The target was heme-binding protein 1 from Xenopus laevis: MFGMIKNSLLGGVENNEGKLVSKGEKDGVAFEEREYEGGKFISTEVSGKPFDEASKEGVLRLLKYVGGSNNKSAGMGMTSPVIINSYPSENDTLQPNVKVLLRIPSQYQADPPVPTDNTIQIEDRESVTLYSTQFGGYAKEADYVSHAAKLRSCLGPDISYHSDYYMCCGYDPPMKPYGRRNEVWFIKNN

The starting design was a 63-residue minibinder: QTIEEDLKELIEIAAKNVENGSMGDEAIENFMAIILYFVPELGSEELYEEVMKVMDEYKKRRQ

The two are predicted to dock like this:
């Protein structure tokens, strides 16, 4: 059965990583500045659970919309990355609440199907400038925290970005074991 | 609410898309692959059997 499912790429996944503005490197840590185009996203908030569990639940909820839990019963393809708003806590951890987002595919951007599940929202987000650092493997909370710290160190005090949250991004479906791409995104202050 | 309940709903959604053909082949295959990735974590024979039924129906309709 799963021999019919495309490995590694899962063809038809729309990638939205933004446009490169600049690259940098400090102490062996590479980072990028990108412009990320605004648009419509579906989102869901999950609280009261550790970051890894909350993120999984959020993704599974959004998959219901993708599969047809919307006013048009429309099944659609996924986009990447999955974006998880995370909130720093004490002791190098993340708060047990997340907002998980998926960009609505370009085909549906002008008039997206309306969610039928009241835990899912459509958000219209503005264009932003972001700073990112990339890492591989299956990312857990500790990995995101570690790479956020590295990015924070690289950017230094003269660059202004939101410090009360950052985004944890995964580009790959869970069944892809190799060549995985994860990122941490800090959003630039105006 | 729970991961198990979410997976049950996702399996039902997959079954509807297989039955009515509304989702493109690549999209439905990806959708089912994600569901099947998480089902073994639960150790639920019921969910496993349900996913397998949907996958068998998908295979039949592609014949």
């Amino acid at each position: 059965m799963f021999g019919m499912i495309k490995n590694s790429l899962l063809g038809g996944v729309e990638n939205n990583e933004g446009k490169l503005v600049s690259k940098g490197e400090k102490d062996g840590v590479a980072f990028e500045e990108r412009e990320y185009e605004g648009g419509k996203f579906i989102s869901t908030e999950v609280s009261g659970k550790p970051f890894d569990e909350a993120s999984k639940e959020g993704v599974l909820r959004l998959l219901k919309y993708v599969g047809g839990s919307n006013n048009k019963s429309a099944g659609m393809g996924m986009t990447s990355p999955v974006i998880i708003n995370s909130y720093p806590s004490e002791n190098d951890t993340l708060q047990p609440n997340v907002k998980v987002l998926l960009r609505i595919p370009s085909q549906y951007q002008a008039d997206p199907p309306v969610p039928t599940d009241n835990t899912i929202q459509i958000e219209d987000r503005e264009s932003v400038t972001l700073y990112s650092t990339q890492f591989g493997g299956y990312a857990k909370e500790a990995d995101y925290v570690s790479h956020a710290a590295k990015l924070r160190s690289c950017l230094g005090p003269d660059i202004s970005y939101h410090s009360d949250y950052y985004m944890c991004c995964g580009y790959d479906p869970p069944m892809k074991p190799y060549g995985r791409r994860n990122e941490v995104w800090f959003i630039k202050n105006n | 609410q729970t991961i198990e309940e979410d997976l049950k709903e996702l399996i039902e959604i997959a079954a509807k898309n297989v039955e009515n053909g509304s989702m493109g082949d690549e999209a439905i295959e990806n959708f089912m692959a994600i569901i099947l990735y998480f089902v073994p974590e639960l150790g639920s024979e019921e969910l496993y059997e349900e996913v397998m039924k949907v996958m068998d129906e998908y295979k039949k309709r592609r014949q």

The site centred on a target helix running through Lys56 to Gly67, which offered hydrophobic Leu60 and Leu63 between the charges of Lys56 and Lys64. The binder's first two helices lay against it, and the second also reached target Pro174 and Met175 and the target's N-terminal region. Every structure and binding effect described here was computed, not measured. Each mutant was made from the best design so far, called the parent sequence.

The first mutant changed Met32 to Asp, Ala33 to Phe and Leu36 to Trp in binder helix 2. Met32 had no stable partner, Ala33 grazed target Ile5 and Met175, and Leu36 grazed target Phe2. The prediction was much weaker binding, and the mutant was dropped. It could not be placed reliably on the target. Two bulky rings may have crowded the interface, but their effect could not be separated from that of the new charge.

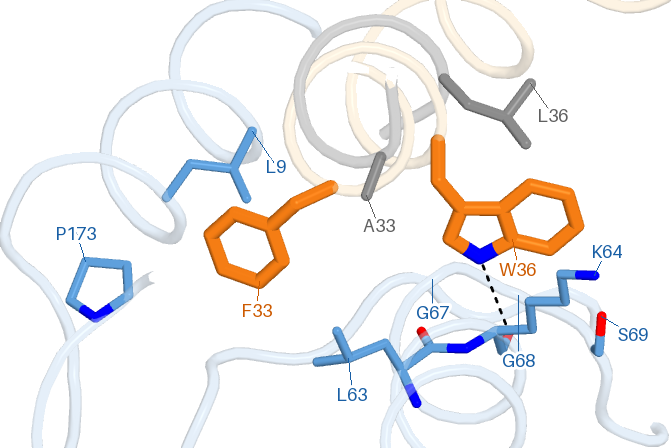
Ala33 to Phe and Leu36 to Trp, with the old binder overlaid on the new pose, old side chains in gray, new ones in orange, and target residues including Leu63, Lys64 and Pro173 in blue. In every panel, a dashed line is a polar contact in that particular model; the text follows the consensus of the predictions, so the two can differ.

Asn30 to Thr altered a helix 2 residue that only brushed target Val13 and Met175. Relative to the parent sequence, it was predicted to benefit binding, and it was kept. Thr30 hydrogen-bonded with target Ser8 and rested against target Met78. Threonine's pairing of a hydroxyl with a methyl group probably suited this partly polar, partly hydrophobic spot.

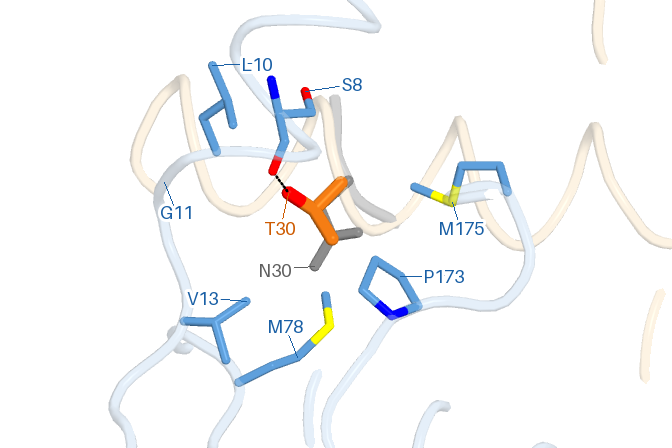
Asn30 to Thr, with target Ser8, Val13, Met78 and Met175.

Ile13 to Leu in helix 1 came with Ala27 to Asn in helix 2. Ile13 lay against target Lys64 and Gly67, while Ala27 skimmed target Met76, Gly77 and Met78. For binding, the pair was computed to be beneficial, and both were carried forward. Leu13 kept the old contacts and added target Gly68, and Asn27 settled on target Gly77, although Thr30 lost its hydrogen bonds to target Ser8. Either mutation may have helped by covering backbone that the glycines left accessible.

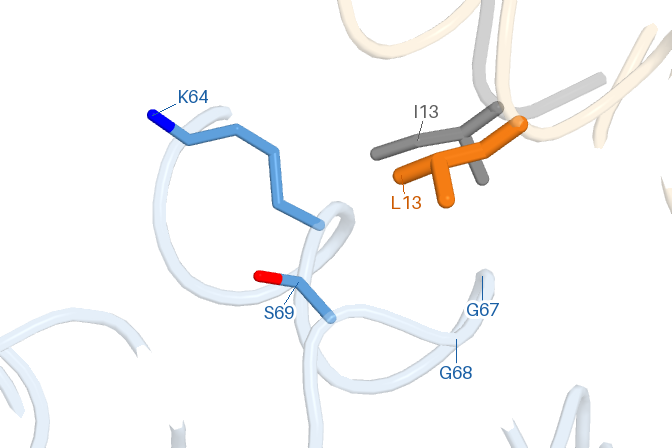
Ile13 to Leu, with target Lys64, Gly67, Gly68 and Ser69.

The next mutant combined Leu10 to Ile in helix 1 with Glu29 to Asn in helix 2. Leu10 touched target Leu63 and Lys64, and Glu29 hydrogen-bonded to target Asn7. Predicted binding fell sharply, and neither was kept. No dependable bound arrangement emerged, so contacts could not explain the loss.

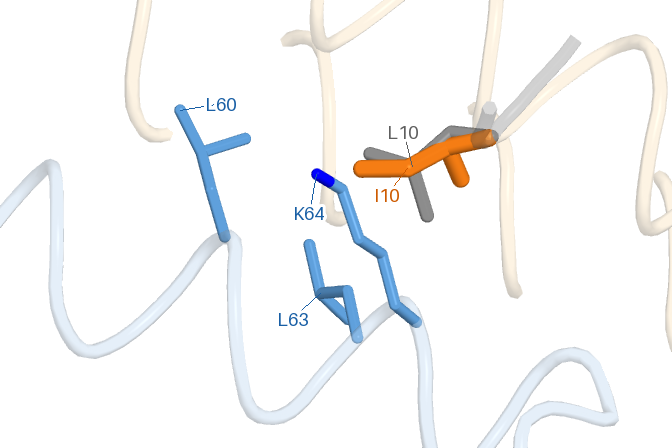
Leu10 to Ile, with target Leu60, Leu63 and Lys64.

Leu10 to Trp then changed only the binder leucine beside target Leu63 and Lys64. Against the parent sequence, it was expected to be highly detrimental to binding and was discarded. Trp10 contacted target Leu60, Leu63 and Lys64 and hydrogen-bonded to the Leu60 backbone, but binder Phe31 came away from target Leu63. The large indole may have made room for itself at the expense of neighbouring packing.

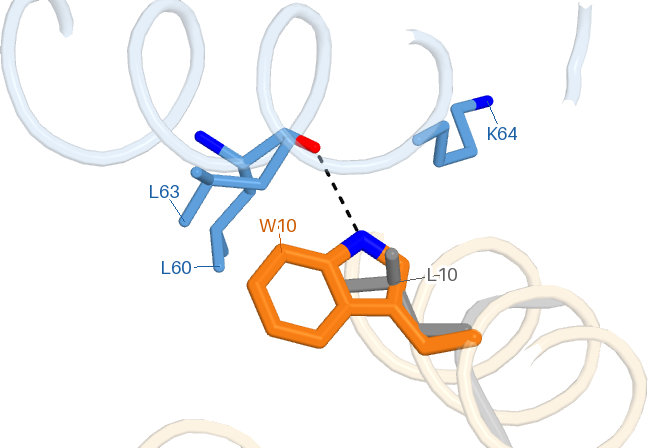
Leu10 to Trp, with target Leu60, Leu63 and Lys64.

Ile3 to Glu was paired with Asn27 to Ser. Ile3, early in helix 1, touched target Glu57 and Leu60, and Asn27 sat on target Gly77. For binding, the pair was modelled as roughly neutral, and the parent sequence stood. Glu3 formed a salt bridge with target Lys56 and still touched Leu60, while Ser27 made only glancing contacts. A gain may have offset a loss, or both may have mattered little.

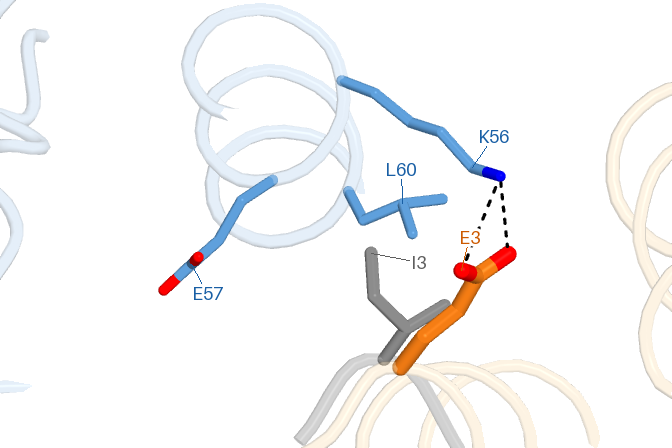
Ile3 to Glu, with target Lys56, Glu57 and Leu60.

Leu13 to Thr replaced the side chain covering target Lys64, Gly67 and Gly68. The computed result was a large drop in binding, so leucine stayed. The mutant had no trustworthy pose to inspect. Since isoleucine had been tolerated here, threonine's smaller size and polarity were likelier causes than its branched shape.

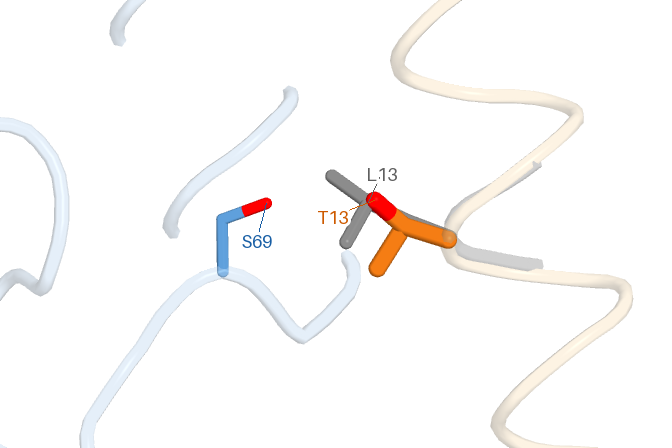
Leu13 to Thr, with the old binder overlaid on the new pose and target Ser69 drawn.

Glu29 to Tyr put an aromatic ring where the binder had hydrogen-bonded to target Asn7. Compared with the parent sequence, it was predicted to harm binding and was not adopted. Tyr29 hydrogen-bonded to target Ser8 and the backbone of target Met4, and leaned on target Ser8 and Leu10. These new contacts did not account for the decline.

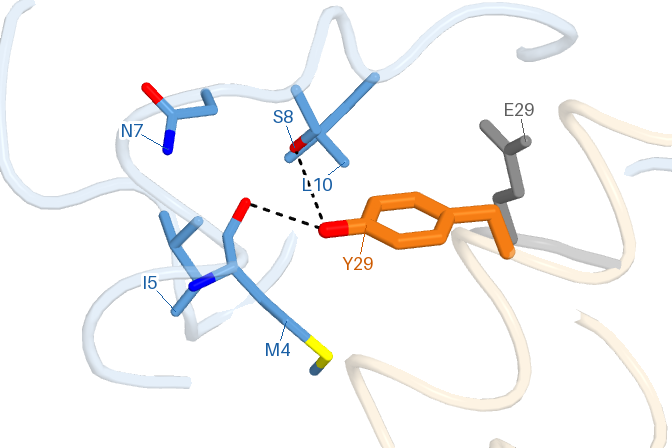
Glu29 to Tyr, with target Met4, Asn7, Ser8 and Leu10.

Another mutant carried Lys16 to Arg in helix 1, Ser22 to Thr in the following loop and Val51 to Leu in helix 3. Ser22 grazed target Gly75, and the other two had no lasting contact with the target. For binding, the set was predicted to be slightly beneficial, and all three entered the parent sequence. None gained a contact, and binder Ile3 lost its contact with target Leu60, leaving the small improvement unexplained.

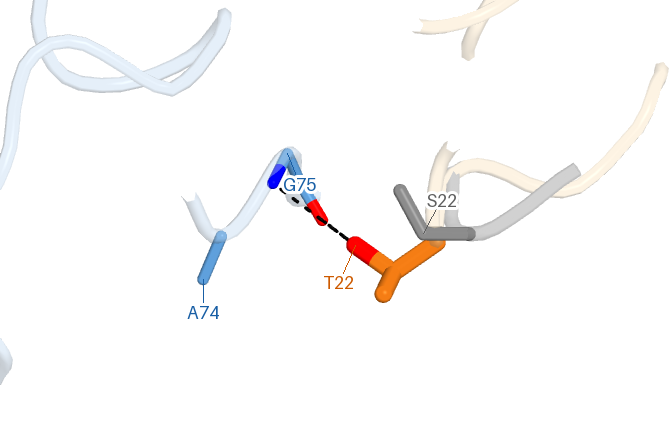
Ser22 to Thr, with target Ala74 and Gly75.

Ile3 to Arg, Leu10 to Ile and Met32 to Ile were tried together. In the parent sequence, Ile3 touched target Glu57, Leu10 spanned target Leu60, Leu63 and Lys64, and Met32 met target Met4. The prediction was reduced binding, and the set was rejected. Arg3 made a salt bridge with target Glu53, but Ile10 missed target Leu63, Ile32 had no stable partner, and binder Glu9 lost its salt bridge to target Lys64. Both mutants containing Ile10 had now fared poorly, which suggested a preference for leucine's shape, though neither isolated it.

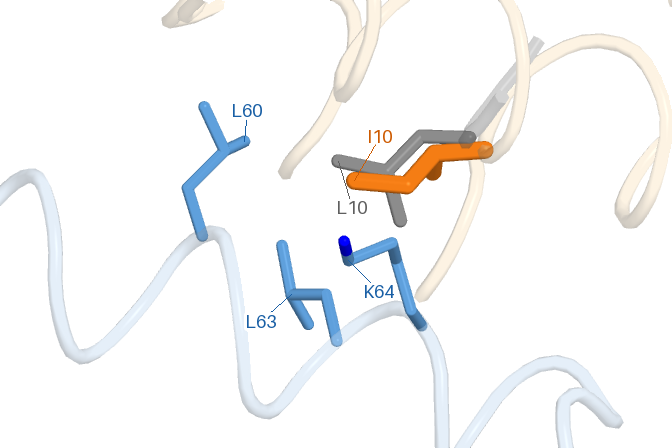
Leu10 to Ile in the triple mutant, with target Leu60, Leu63 and Lys64.

Lys59 to Arg changed a helix 3 residue that had no persistent target contact in the parent sequence. It was expected to leave binding about the same and was not kept. Arg59 reached target Met1 and Met4, while binder Met32 and Met55 lost Met4. The binder may simply have traded one peripheral contact for another.

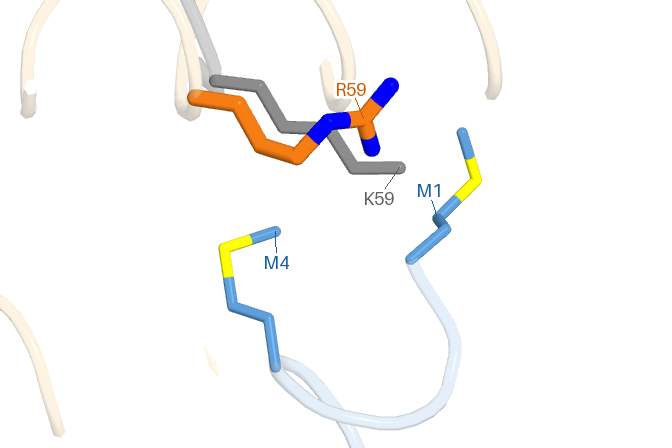
Lys59 to Arg, with target Met1 and Met4.

Phe31 to Leu and Leu36 to Trp both lay in helix 2. Phe31 rested on target Leu63 and Gly67, and Leu36 brushed target Met1. For binding, the pair was computed to be slightly detrimental and was set aside. Leu31 touched target Met78 instead, and Trp36 lay against target Met1. Lost coverage of the target helix was a plausible cost, though the tryptophan could also have contributed.

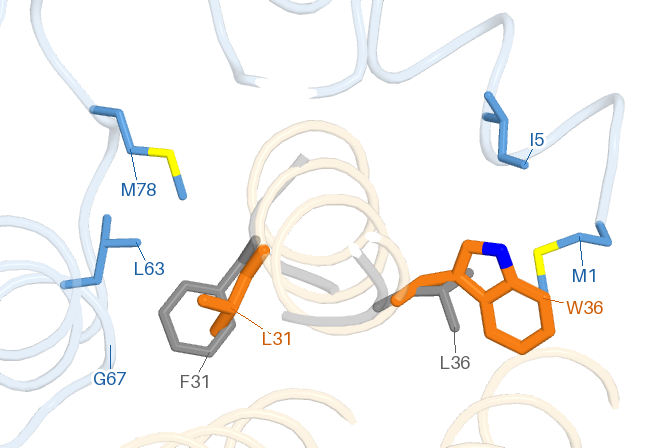
Phe31 to Leu and Leu36 to Trp, with target Met1, Leu63, Gly67 and Met78.

Thr22 to Leu accompanied Phe38 to Leu. Thr22 skimmed target Gly75, whereas Phe38, in helix 2, bridged target Lys56, Leu60 and Pro174. Modelled binding was far weaker, and the parent sequence was retained. Leu22 remained marginal, Leu38 scarcely reached target Leu60, and binder Leu7 and Leu10 lost that residue too. Removing the ring probably loosened this hydrophobic cluster, although that mutation was not tested alone.

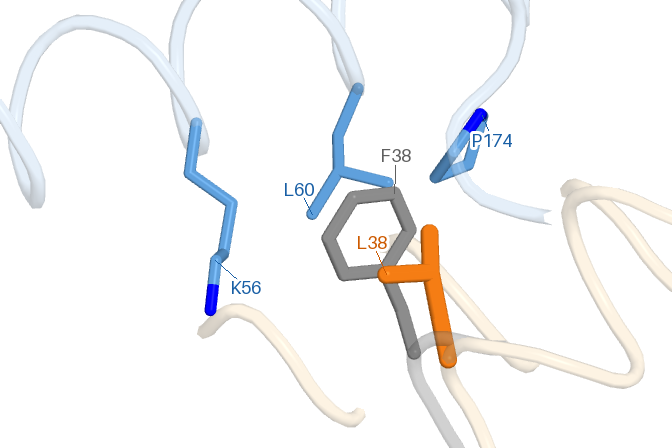
Phe38 to Leu, with target Lys56, Leu60 and Pro174.

Phe31 to Trp and Phe38 to Tyr enlarged two binder rings, the first on target Leu63 and Gly67, the second on target Lys56, Leu60 and Pro174. Relative to the parent sequence, they were predicted to be about neutral for binding and were not carried forward. Both kept their partners, and Trp31 added target Val66 and a hydrogen bond to the target Leu63 backbone. These positions apparently had room for larger aromatics, with no net gain from the pair.

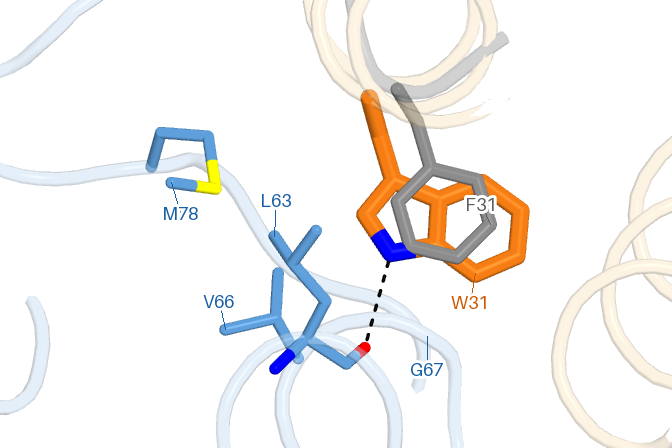
Phe31 to Trp, with target Leu63, Val66, Gly67 and Met78.

Asp6 to Trp replaced a helix 1 residue that formed a salt bridge with target Lys64. For binding, it was predicted to be detrimental, so aspartate stayed. Trp6 spread over target Glu57, Leu60 and Arg61, but the salt bridge was gone and binder Leu7 lost target Leu60. The added surface probably did not repay those losses.

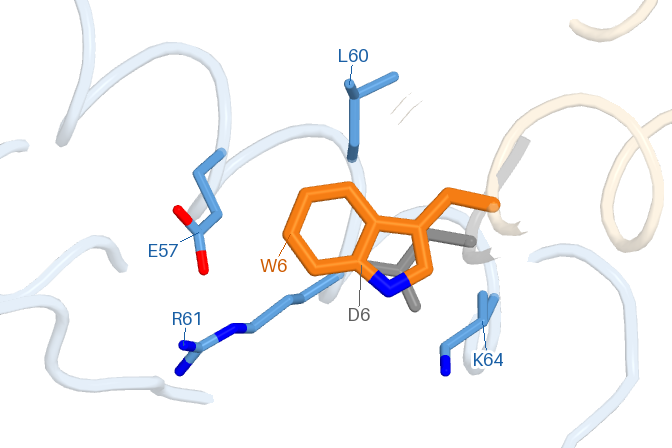
Asp6 to Trp, with target Glu57, Leu60, Arg61 and Lys64.

The best design overall was: QTIEEDLKELIELAARNVENGTMGDENIETFMAIILYFVPELGSEELYEELMKVMDEYKKRRQ

It carried Ile13 to Leu, Lys16 to Arg, Ser22 to Thr, Ala27 to Asn, Asn30 to Thr and Val51 to Leu. Its interface was modelled with confidence, and its predicted binding was far better than that of the starting design.

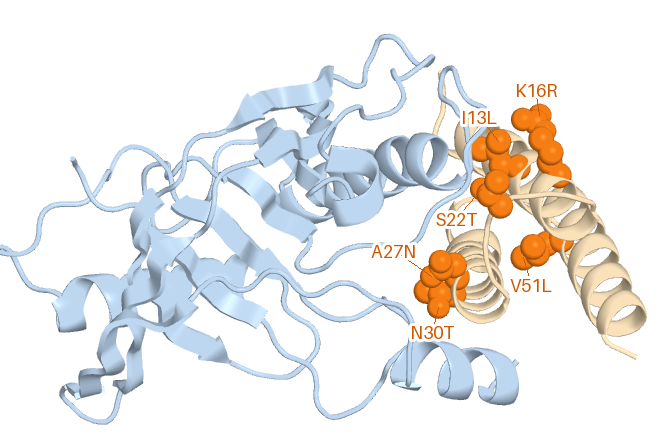
The final complex, with the target in pale blue, the binder in pale orange and the side chains that differ from the start as orange spheres.

Taken together, the predictions favored hydrophobic cover over target Leu60, Leu63, Gly67 and Pro174, supplied by leucines at binder positions 10 and 13 and aromatic rings at 38 and, less clearly, 31. Binder Ile34 and Tyr37 covered target Pro174 and Met175, and Asn17 hydrogen-bonded to the target Gly67 backbone, though none was varied. Acidic residues bordered this patch, with binder Asp6 and Glu9 facing target Lys64 and binder Glu41 facing target Lys56. The predictions also favored threonine at binder position 30, and Asn27 in combination with Leu13. They disfavored tryptophan at 6 or 10, threonine at 13, tyrosine at 29 and, in combined mutants, isoleucine at 10 and leucine at 38. Extra contacts with the target's N-terminal region were no dependable sign of better predicted binding, so preserving the central packing appeared the safer priority.